Researcher: The target is the Mut7-C RNAse domain-containing protein from Ferrimonas balearica, and its sequence is MNAANPRFLTDAMLIRLARWLRALGYDTLDCPGANDAQLVARANDQQRWLLTRDRALLSELRPATALYIVSQQPLEQLGQVLSHFQLTPTHIPFSRCMLCNRPLVLLSPDVSLPTYASHRTNELCKRCPACNRVYWFGAHANRMTQTLNRAGLLPPG
Researcher: The starting binder, a 64-residue minibinder, is QEPSEAVFRIARILYRNMKKKAKESGGGSDEEEEKLKEYFYQFLITLFYIYKAEKSDDEIWKLL

Backbone model:
């Protein structure tokens, strides 16, 4: 049985996987510019699962906890991680910055939105306290549910 | 294969994991099942937003 709330470290080839994991609320670091030994040392020191597509790294440097990532496709990579660790989302949408790995904070309704989010004045918005990127989650439930139902992809009722 | 297929594979994995964890914690009441459906629904929407942003000029993915 895997740990209930694992923390991750991704290599440079897995930046998009890291962003997906953060979107689901999981603490996931990357180390831009780090070589293989630096990655392994960081993962061991911080007790993180090292996610990598580099078999030589695993066999030669032998990180304490690691998972070889089979696919080159980000969503297949995510599926492997979710199944291996039996992950669930830890928070309701956008709890953690996909870019900075920081927990997001709610924006006050009175705060001015940046230009790229200016059309979202009537939606709850969250902000990364490190990079100030704004995230929002609209109530598009009916359209998305109808799309998923038409494709036969929702679980049976 | 298809982008929508990949998103739905992820959604099914998440739903299965969520049901399993709810059952292990003694879940199974009607109230708990409705909460599970709500969480699953919200994560489907989250996956769809991230996937769509990945394929378009959505604000989230313009930084990527």
């Amino acid at each position: 049985m895997n740990a209930a709330n694992p923390r991750f470290l991704t290599d440079a080839m897995l930046i998009r996987l890291a962003r997906w994991l953060r979107a689901l609320g999981y603490d996931t670091l990357d180390c831009p510019g780090a070589n293989d030994a630096q990655l392994v040392a960081r993962a061991n020191d911080q007790q993180r699962w090292l996610l990598t597509r580099d078999r030589a790294l695993l066999s030669e440097l032998r990180p304490a906890t690691a998972l070889y990532i089979v696919s080159q496709q980000p969503l297949e990579q995510l599926g492997q991680v979710l199944s291996h660790f039996q992950l669930t989302p830890t928070h309701i949408p956008f709890s953690r910055c996909m870019l900075c790995n920081r927990p997001l904070v709610l924006l006050s309704p009175d705060v001015s939105l940046p230009t790229y989010a200016s059309h979202r004045t009537n939606e709850l918005c969250k902000r990364c306290p490190a990079c100030n990127r704004v995230y929002w989650f609209g109530a598009h439930a009916n359209r998305m549910t109808q799309t998923l139902n038409r494709a036969g992809l929702l679980p049976p009722g | 294969q298809e982008p929508s297929e990949a998103v739905f594979r992820i959604a099914r994995i998440l739903y299965r994991n969520m049901k399993k964890k709810a059952k292990e914690s003694g879940g199974g009441s009607d109230e708990e099942e409705e909460k599970l459906k709500e969480y699953f629904y919200q994560f489907l929407i989250t996956l769809f937003y991230i996937y769509k942003a990945e394929k378009s000029d959505d604000e989230i993915w313009k930084l990527l």
Researcher: How does it sit on the target?

Modeller: Two binder helices do most of the work. On helix 1, I10, I13 and L14 cover target residues L75, L78, G79 and L82, while N17 hydrogen-bonds to the backbone of target L82 and L87. On helix 2, F43 meets target P89, H91 and I92, I50 meets target W20, A23 and M98, and E54 forms a salt bridge with target R16. W61, in the C-terminal loop, reaches target R19 and M98. Poses and affinity changes alike are computed estimates here; nothing has been measured.

Researcher: The first round's edit is E54K, near the end of helix 2. What happens when that acid becomes a base?

Modeller: It is expected to reduce affinity, so the template stays as it was. E54 pairs with target R16; K54 has no steady target contact. Two positive charges should repel, which probably costs the salt bridge. The pose also shifts, and Y49 loses its hydrogen bond to target H140.

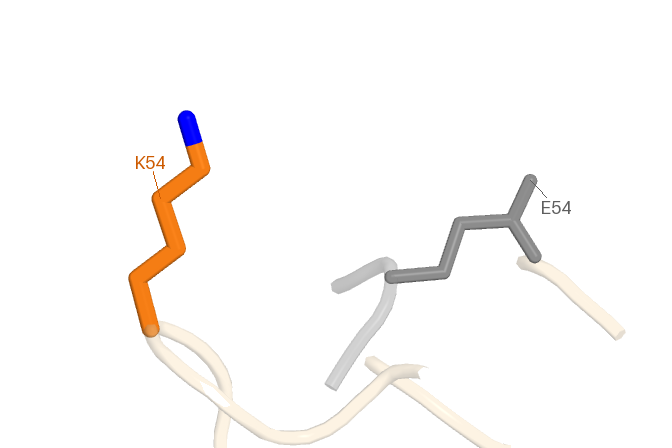
E54K, with the old side chain gray and the new one orange; target residues would be blue, but none is close enough to be drawn. The close-ups each come from a single predicted structure, whose polar contacts are dashed; the text counts only contacts that most of the models share.

Researcher: E54D keeps the negative charge on a shorter side chain. How does that fare?

Modeller: Predicted affinity is lower again, and the template is unchanged. D54 makes no steady contact, so the bridge to target R16 is gone despite the right charge. The shorter reach is a likely reason. The pose moves here too, and I50 loses target A23.

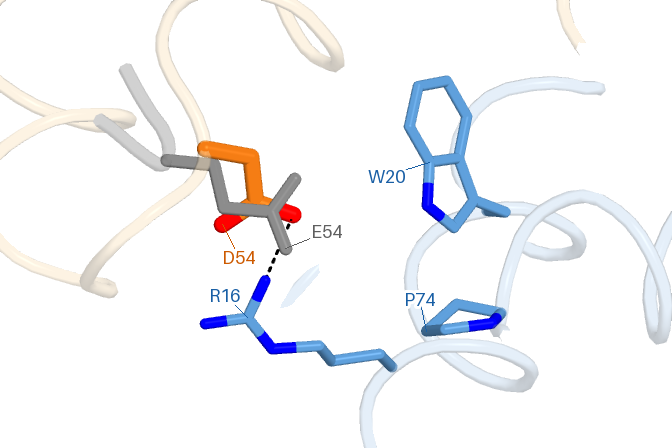
E54D, with target residues R16, W20 and P74.

Researcher: Next is F43W, mid-helix 2, one large aromatic for a larger one.

Modeller: This one is expected to be a stronger binder, and it becomes the template. F43 touches target P89, H91 and I92; W43 gives up H91 but keeps the other two and adds L24, P93 and M144. The larger aromatic surface probably suits this greasy patch. The pose shifts as well: W61 gains target L99, while Y15 loses P155.

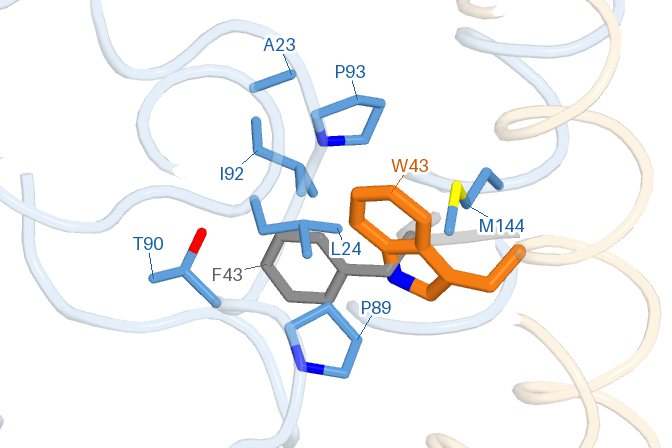
F43W, with target residues A23, L24, P89, T90, I92, P93 and M144.

Researcher: With W43 in place, the edit is N17V on helix 1. Does a nonpolar side chain work there?

Modeller: It is expected to be a far weaker binder, and the template stays. N17 hydrogen-bonds to the backbone of target L82 and L87 and lies against Q86 and L87. Valine's side chain cannot hydrogen-bond, which may be why the model no longer settles on a trustworthy placement. Without one, V17's own contacts can't be read.

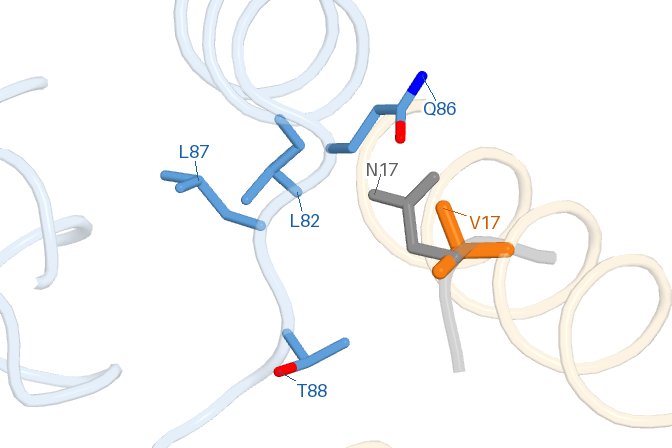
N17V, laid onto the earlier design's pose, with target residues L82, Q86, L87 and T88.

Researcher: Y51F, on helix 2, removes only a hydroxyl. What is the effect?

Modeller: Predicted affinity is much lower, so Y51 remains. In the template Y51 touches target W20 and L75; F51 keeps only L75. The pose shifts, and W61 loses target L99. Losing the polar group may matter, though no hydrogen bond from Y51 is seen, so the size of the drop is not fully explained.

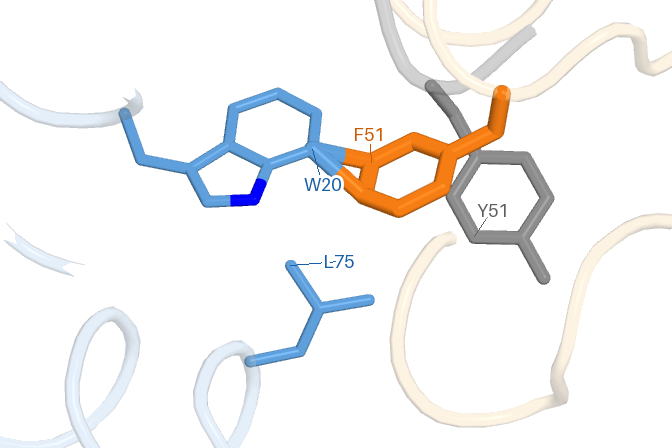
Y51F, with target residues W20 and L75.

Researcher: A53M puts a long, greasy side chain on helix 2 where alanine has no steady contact. Does it help?

Modeller: The edit is expected to leave affinity about the same, and it is not carried forward. M53 reaches target F94, and I50 gains that residue too. However, binder K55 now lies close to target R16, and that like-charge approach may offset the added nonpolar contact.

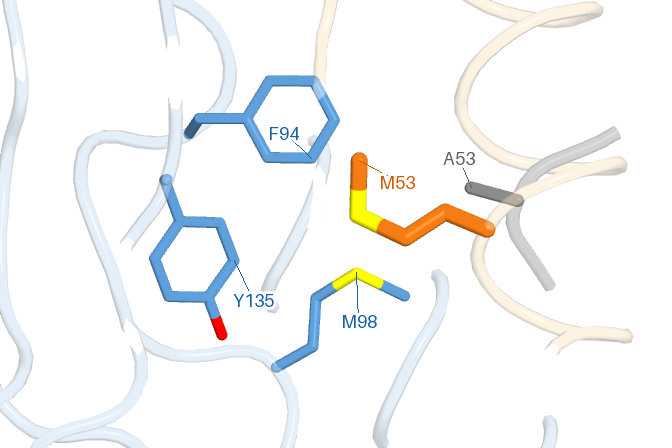
A53M, with target residues F94, M98 and Y135.

Researcher: Back at position 51, the edit is Y51H, tried on the template with W43.

Modeller: Predicted affinity is higher, and H51 joins W43 in the template. Histidine keeps both of tyrosine's contacts, target W20 and L75. Elsewhere, F8 gains target L154, Y15 gains P156, and E34 gains a hydrogen bond to N149. One reading that also fits Y51F is that this spot favors a ring with a polar group.

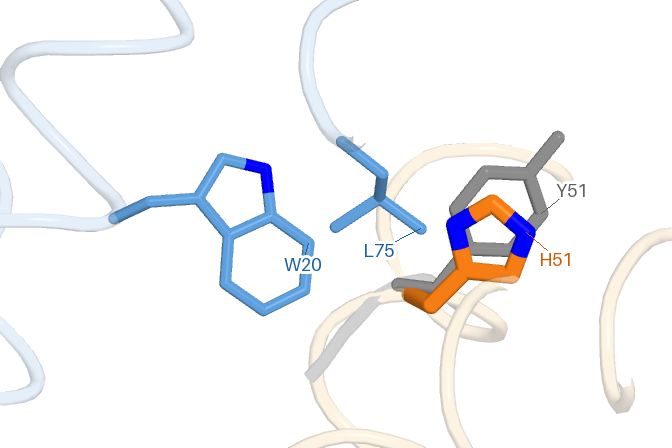
Y51H, with target residues W20 and L75.

Researcher: I10L, on helix 1, keeps the size and greasiness and changes only the shape. Is that tolerated?

Modeller: It is expected to be a weaker binder, so I10 stays. Isoleucine touches target L75, L78 and L82; leucine loses L82. The different branching probably fits this leucine-lined surface less well. Binder R16 also loses its hydrogen bond to target S83.

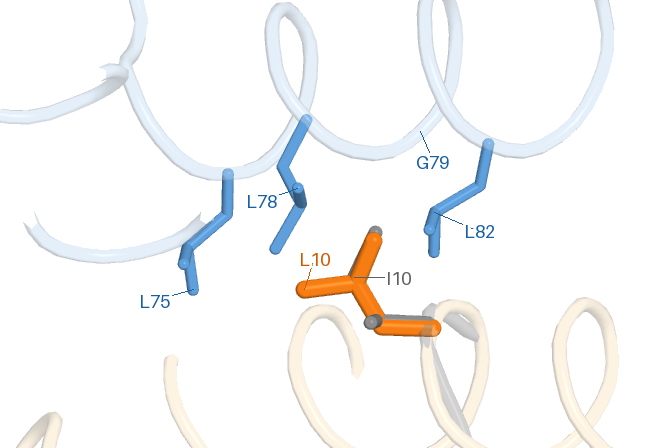
I10L, with target residues L75, L78, G79 and L82.

Researcher: K52E reverses a charge on helix 2. Does it matter if K52 has no steady target contact?

Modeller: Apparently so: it is expected to reduce affinity, and the template holds. E52 has no steady contact either, but the pose shifts and I10 loses target L75 and L78. F8 trades L154 for L153, and Y15 gains P155. The contacts don't show why a charge change here would cause this.

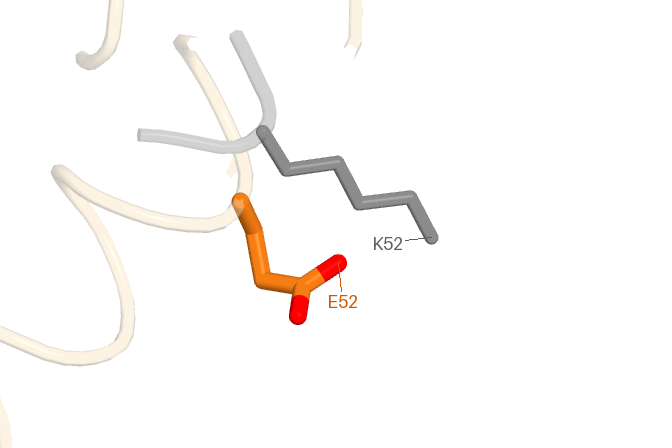
K52E, with no target residue close enough to be drawn.

Researcher: E38V, early in helix 2, swaps an acid for a small nonpolar side chain. What follows?

Modeller: Predicted affinity falls, and E38 is kept. It only grazes target T145 and N149, and V38 has no steady contact at all. L14 loses target L24 and binder R16 loses S83, although Y39 gains P89. Valine cannot replace glutamate's charge or polarity, but such light contact makes that a tentative explanation.

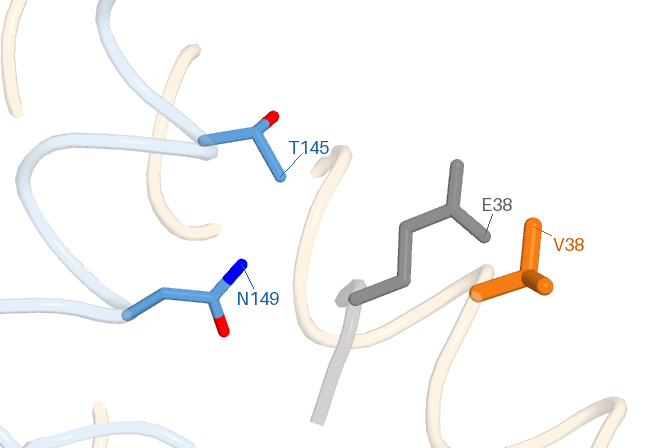
E38V, with target residues T145 and N149.

Researcher: T46L, mid-helix 2, trades a small polar side chain for a bigger nonpolar one. Better against the aromatics?

Modeller: No, it is expected to be a weaker binder, and T46 stays. T46 touches target P93 and F94; L46 keeps P93 but exchanges F94 for F137. The pose shifts, costing F8 its contact with L154 and E34 its hydrogen bond to N149. The extra bulk may be what disturbs the fit.

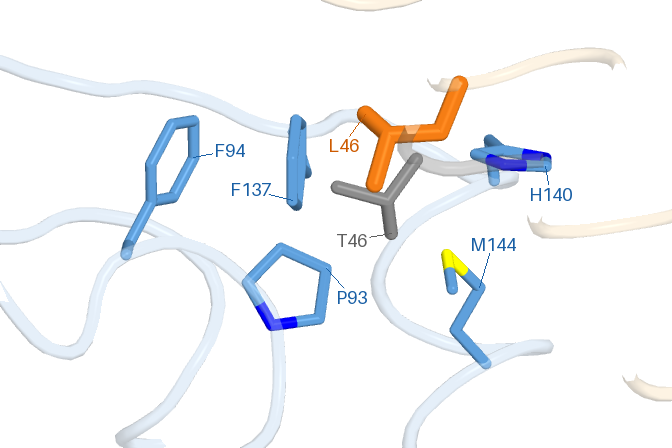
T46L, with target residues P93, F94, F137, H140 and M144.

Researcher: M18A trims a long side chain on helix 1. How much does it contribute?

Modeller: Enough that the edit is expected to reduce affinity; the template keeps M18. Methionine covers target T88 and P89, whereas alanine has only a faint contact with T88. It is probably too small to fill the space. Binder R16 also loses its hydrogen bond to target S83.

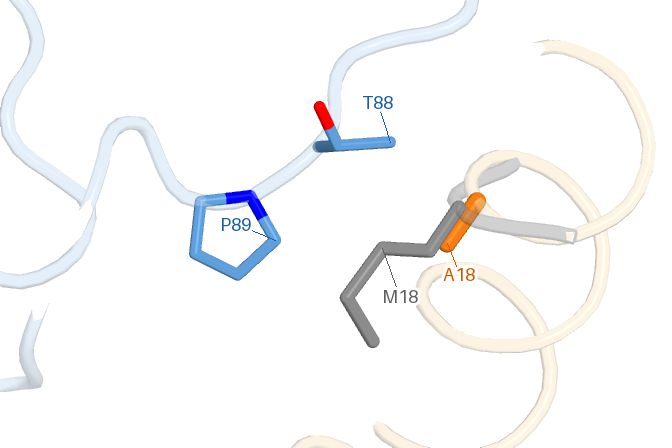
M18A, with target residues T88 and P89.

Researcher: W61F, in the C-terminal loop, keeps an aromatic but a smaller one.

Modeller: Predicted affinity is lower, and W61 remains. Tryptophan touches target L99, R133 and Y135; phenylalanine holds the last two but loses L99, plausibly because it is smaller. F8 and L44 both lose target L154 as well.

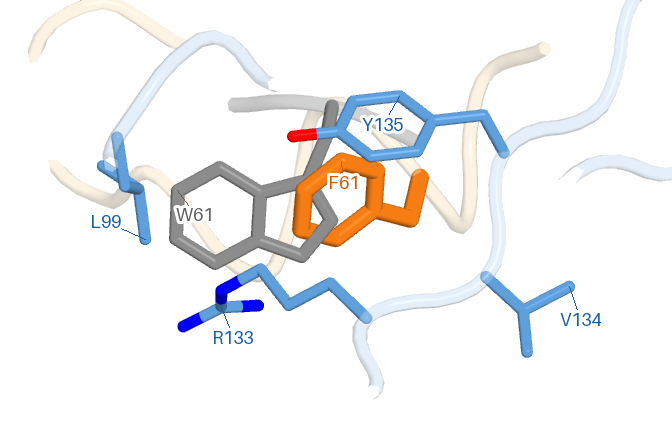
W61F, with target residues L99, R133, V134 and Y135.

Researcher: L64Q changes the final residue, which has no steady target contact. Can a polar end help?

Modeller: It is expected to be a weaker binder, so the template does not change. Q64 does gain target W136, and R9 gains a salt bridge with E76. Against that, L14 loses target L24 and P89, and F8 trades L154 for L153. The lost nonpolar contacts may outweigh the gains, but how the chain end causes them is unclear.

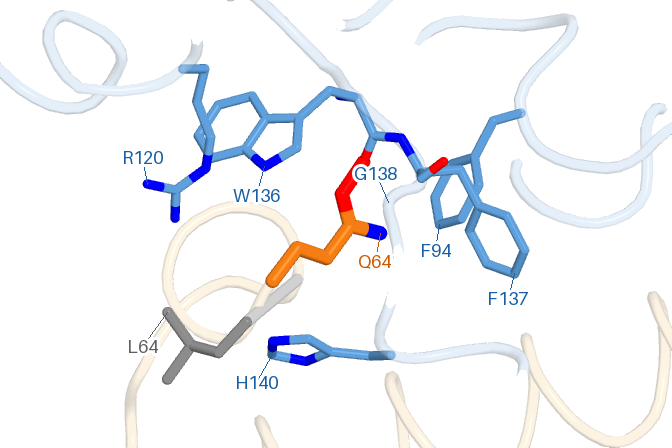
L64Q, with target residues F94, R120, W136, F137, G138 and H140.

Researcher: M18I returns to position 18 with a side chain bulkier than alanine. Is nonpolar bulk enough?

Modeller: Not by this estimate: affinity is expected to drop, and M18 stays. I18 still touches target T88 and P89, so the local contacts don't explain the result. Losses lie elsewhere, including E34's hydrogen bond to target N149 and F40's contact with P156. Isoleucine's shorter, branched shape may fit less well.

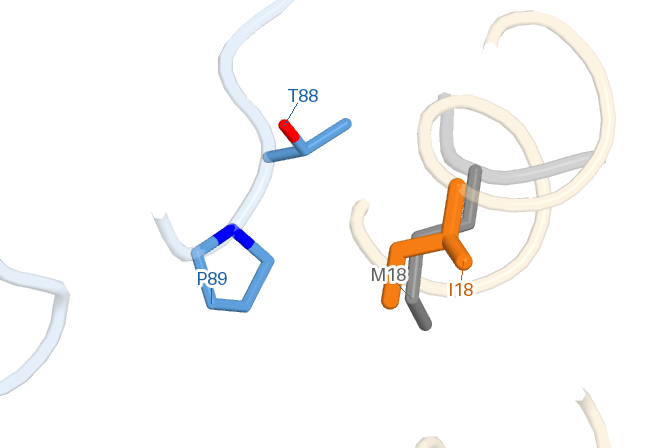
M18I, with target residues T88 and P89.

Researcher: T46M offers a longer nonpolar side chain at position 46. Does that change the picture?

Modeller: Predicted affinity is lower here too, and T46 is retained. M46 keeps target F94, loses P93, and gains F137 and M144. Even with more local contacts, the pose shifts and F8 loses L154, Y15 loses P156 and binder R16 loses S83. As with leucine, the added size may be the problem.

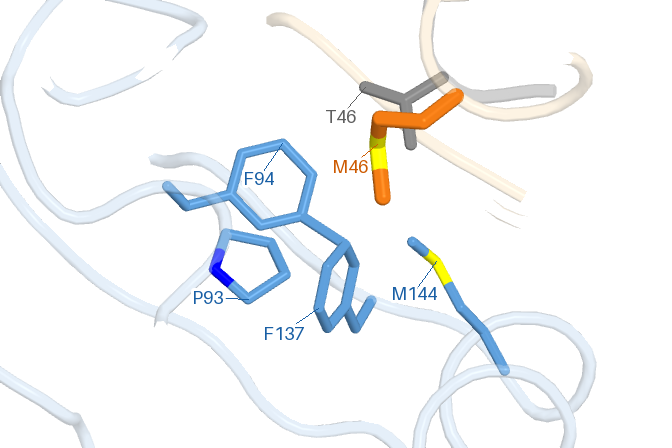
T46M, with target residues P93, F94, F137 and M144.

Researcher: I45L, next door on helix 2, is another change of shape alone.

Modeller: It is expected to reduce affinity, leaving I45 in the template. Isoleucine touches target M144, T145 and L148; leucine exchanges L148 for A141. The altered branching may suit the surface less well. F8, R16 and E34 of the binder also lose their contacts with target L154, S83 and N149.

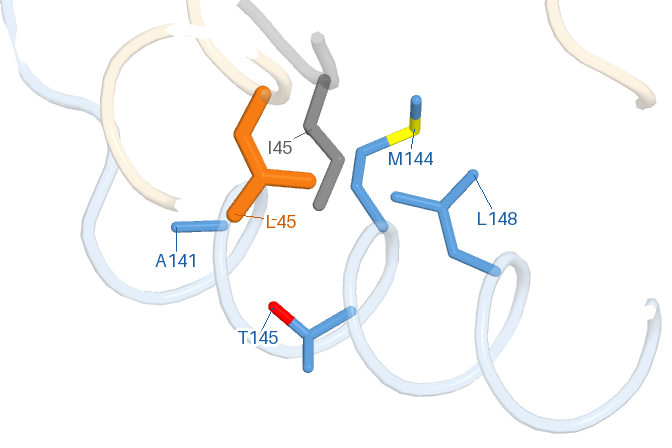
I45L, with target residues A141, M144, T145 and L148.

Researcher: Y41I, also on helix 2, removes both a ring and a hydroxyl. What is lost?

Modeller: A good deal of contact, and it is expected to be a weaker binder; Y41 stays. Tyrosine touches target T145, L148 and N149 and hydrogen-bonds to the backbone of L153. I41 touches only L154, and its side chain cannot make that hydrogen bond. The pose shifts, and L14 loses target L24 and P89.

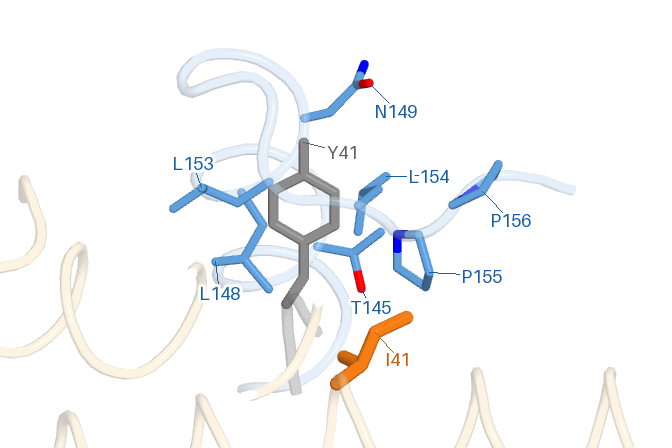
Y41I, with target residues T145, L148, N149, L153, L154, P155 and P156.

Researcher: Which design stands as the best overall?

Modeller: The template carrying F43W and Y51H, which is expected to bind far more strongly than the starting design. Its sequence is QEPSEAVFRIARILYRNMKKKAKESGGGSDEEEEKLKEYFYQWLITLFYIHKAEKSDDEIWKLL

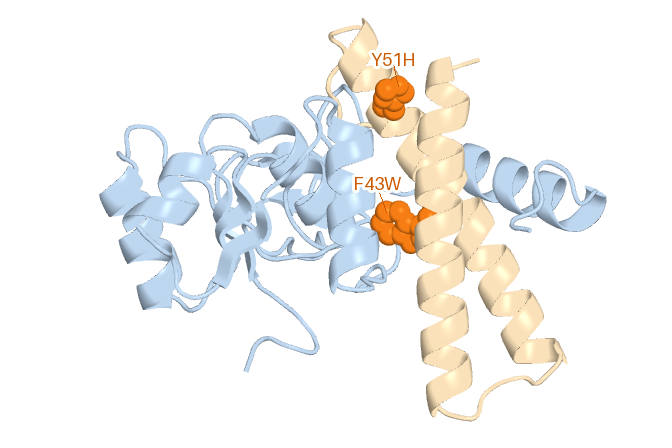
The whole final complex, with the target pale blue, the binder pale orange, and the side chains that differ from the start shown as orange spheres.

Researcher: What does this target want from a binder, then?

Modeller: The predictions favor a nonpolar core with a few well-placed polar contacts. On helix 1, isoleucine at 10 suits target L75, L78 and L82, and methionine at 18 suits T88 and P89; leucine at 10, and alanine or isoleucine at 18, are predicted to be weaker. N17 should keep a side chain that can hydrogen-bond to the backbone of L82 and L87.

On helix 2, a large aromatic at 43 suits L24 and the prolines P89 and P93, with tryptophan favored over phenylalanine. Position 51 favors histidine, then tyrosine, with phenylalanine far behind. Y41 offers both a ring and a hydrogen bond, I45 is preferred to leucine, and T46 to the bulkier leucine or methionine. In the loop, W61 is favored over phenylalanine.

E54 is best left alone, though the reason is less settled: it starts out paired with target R16 but rests against W20 in the final model. The things to avoid are positive charge near R16, a nonpolar side chain at 17, and extra bulk at 46. Nor is a position without direct contact automatically free to change, as K52E and L64Q suggest, even if A53M looks neutral.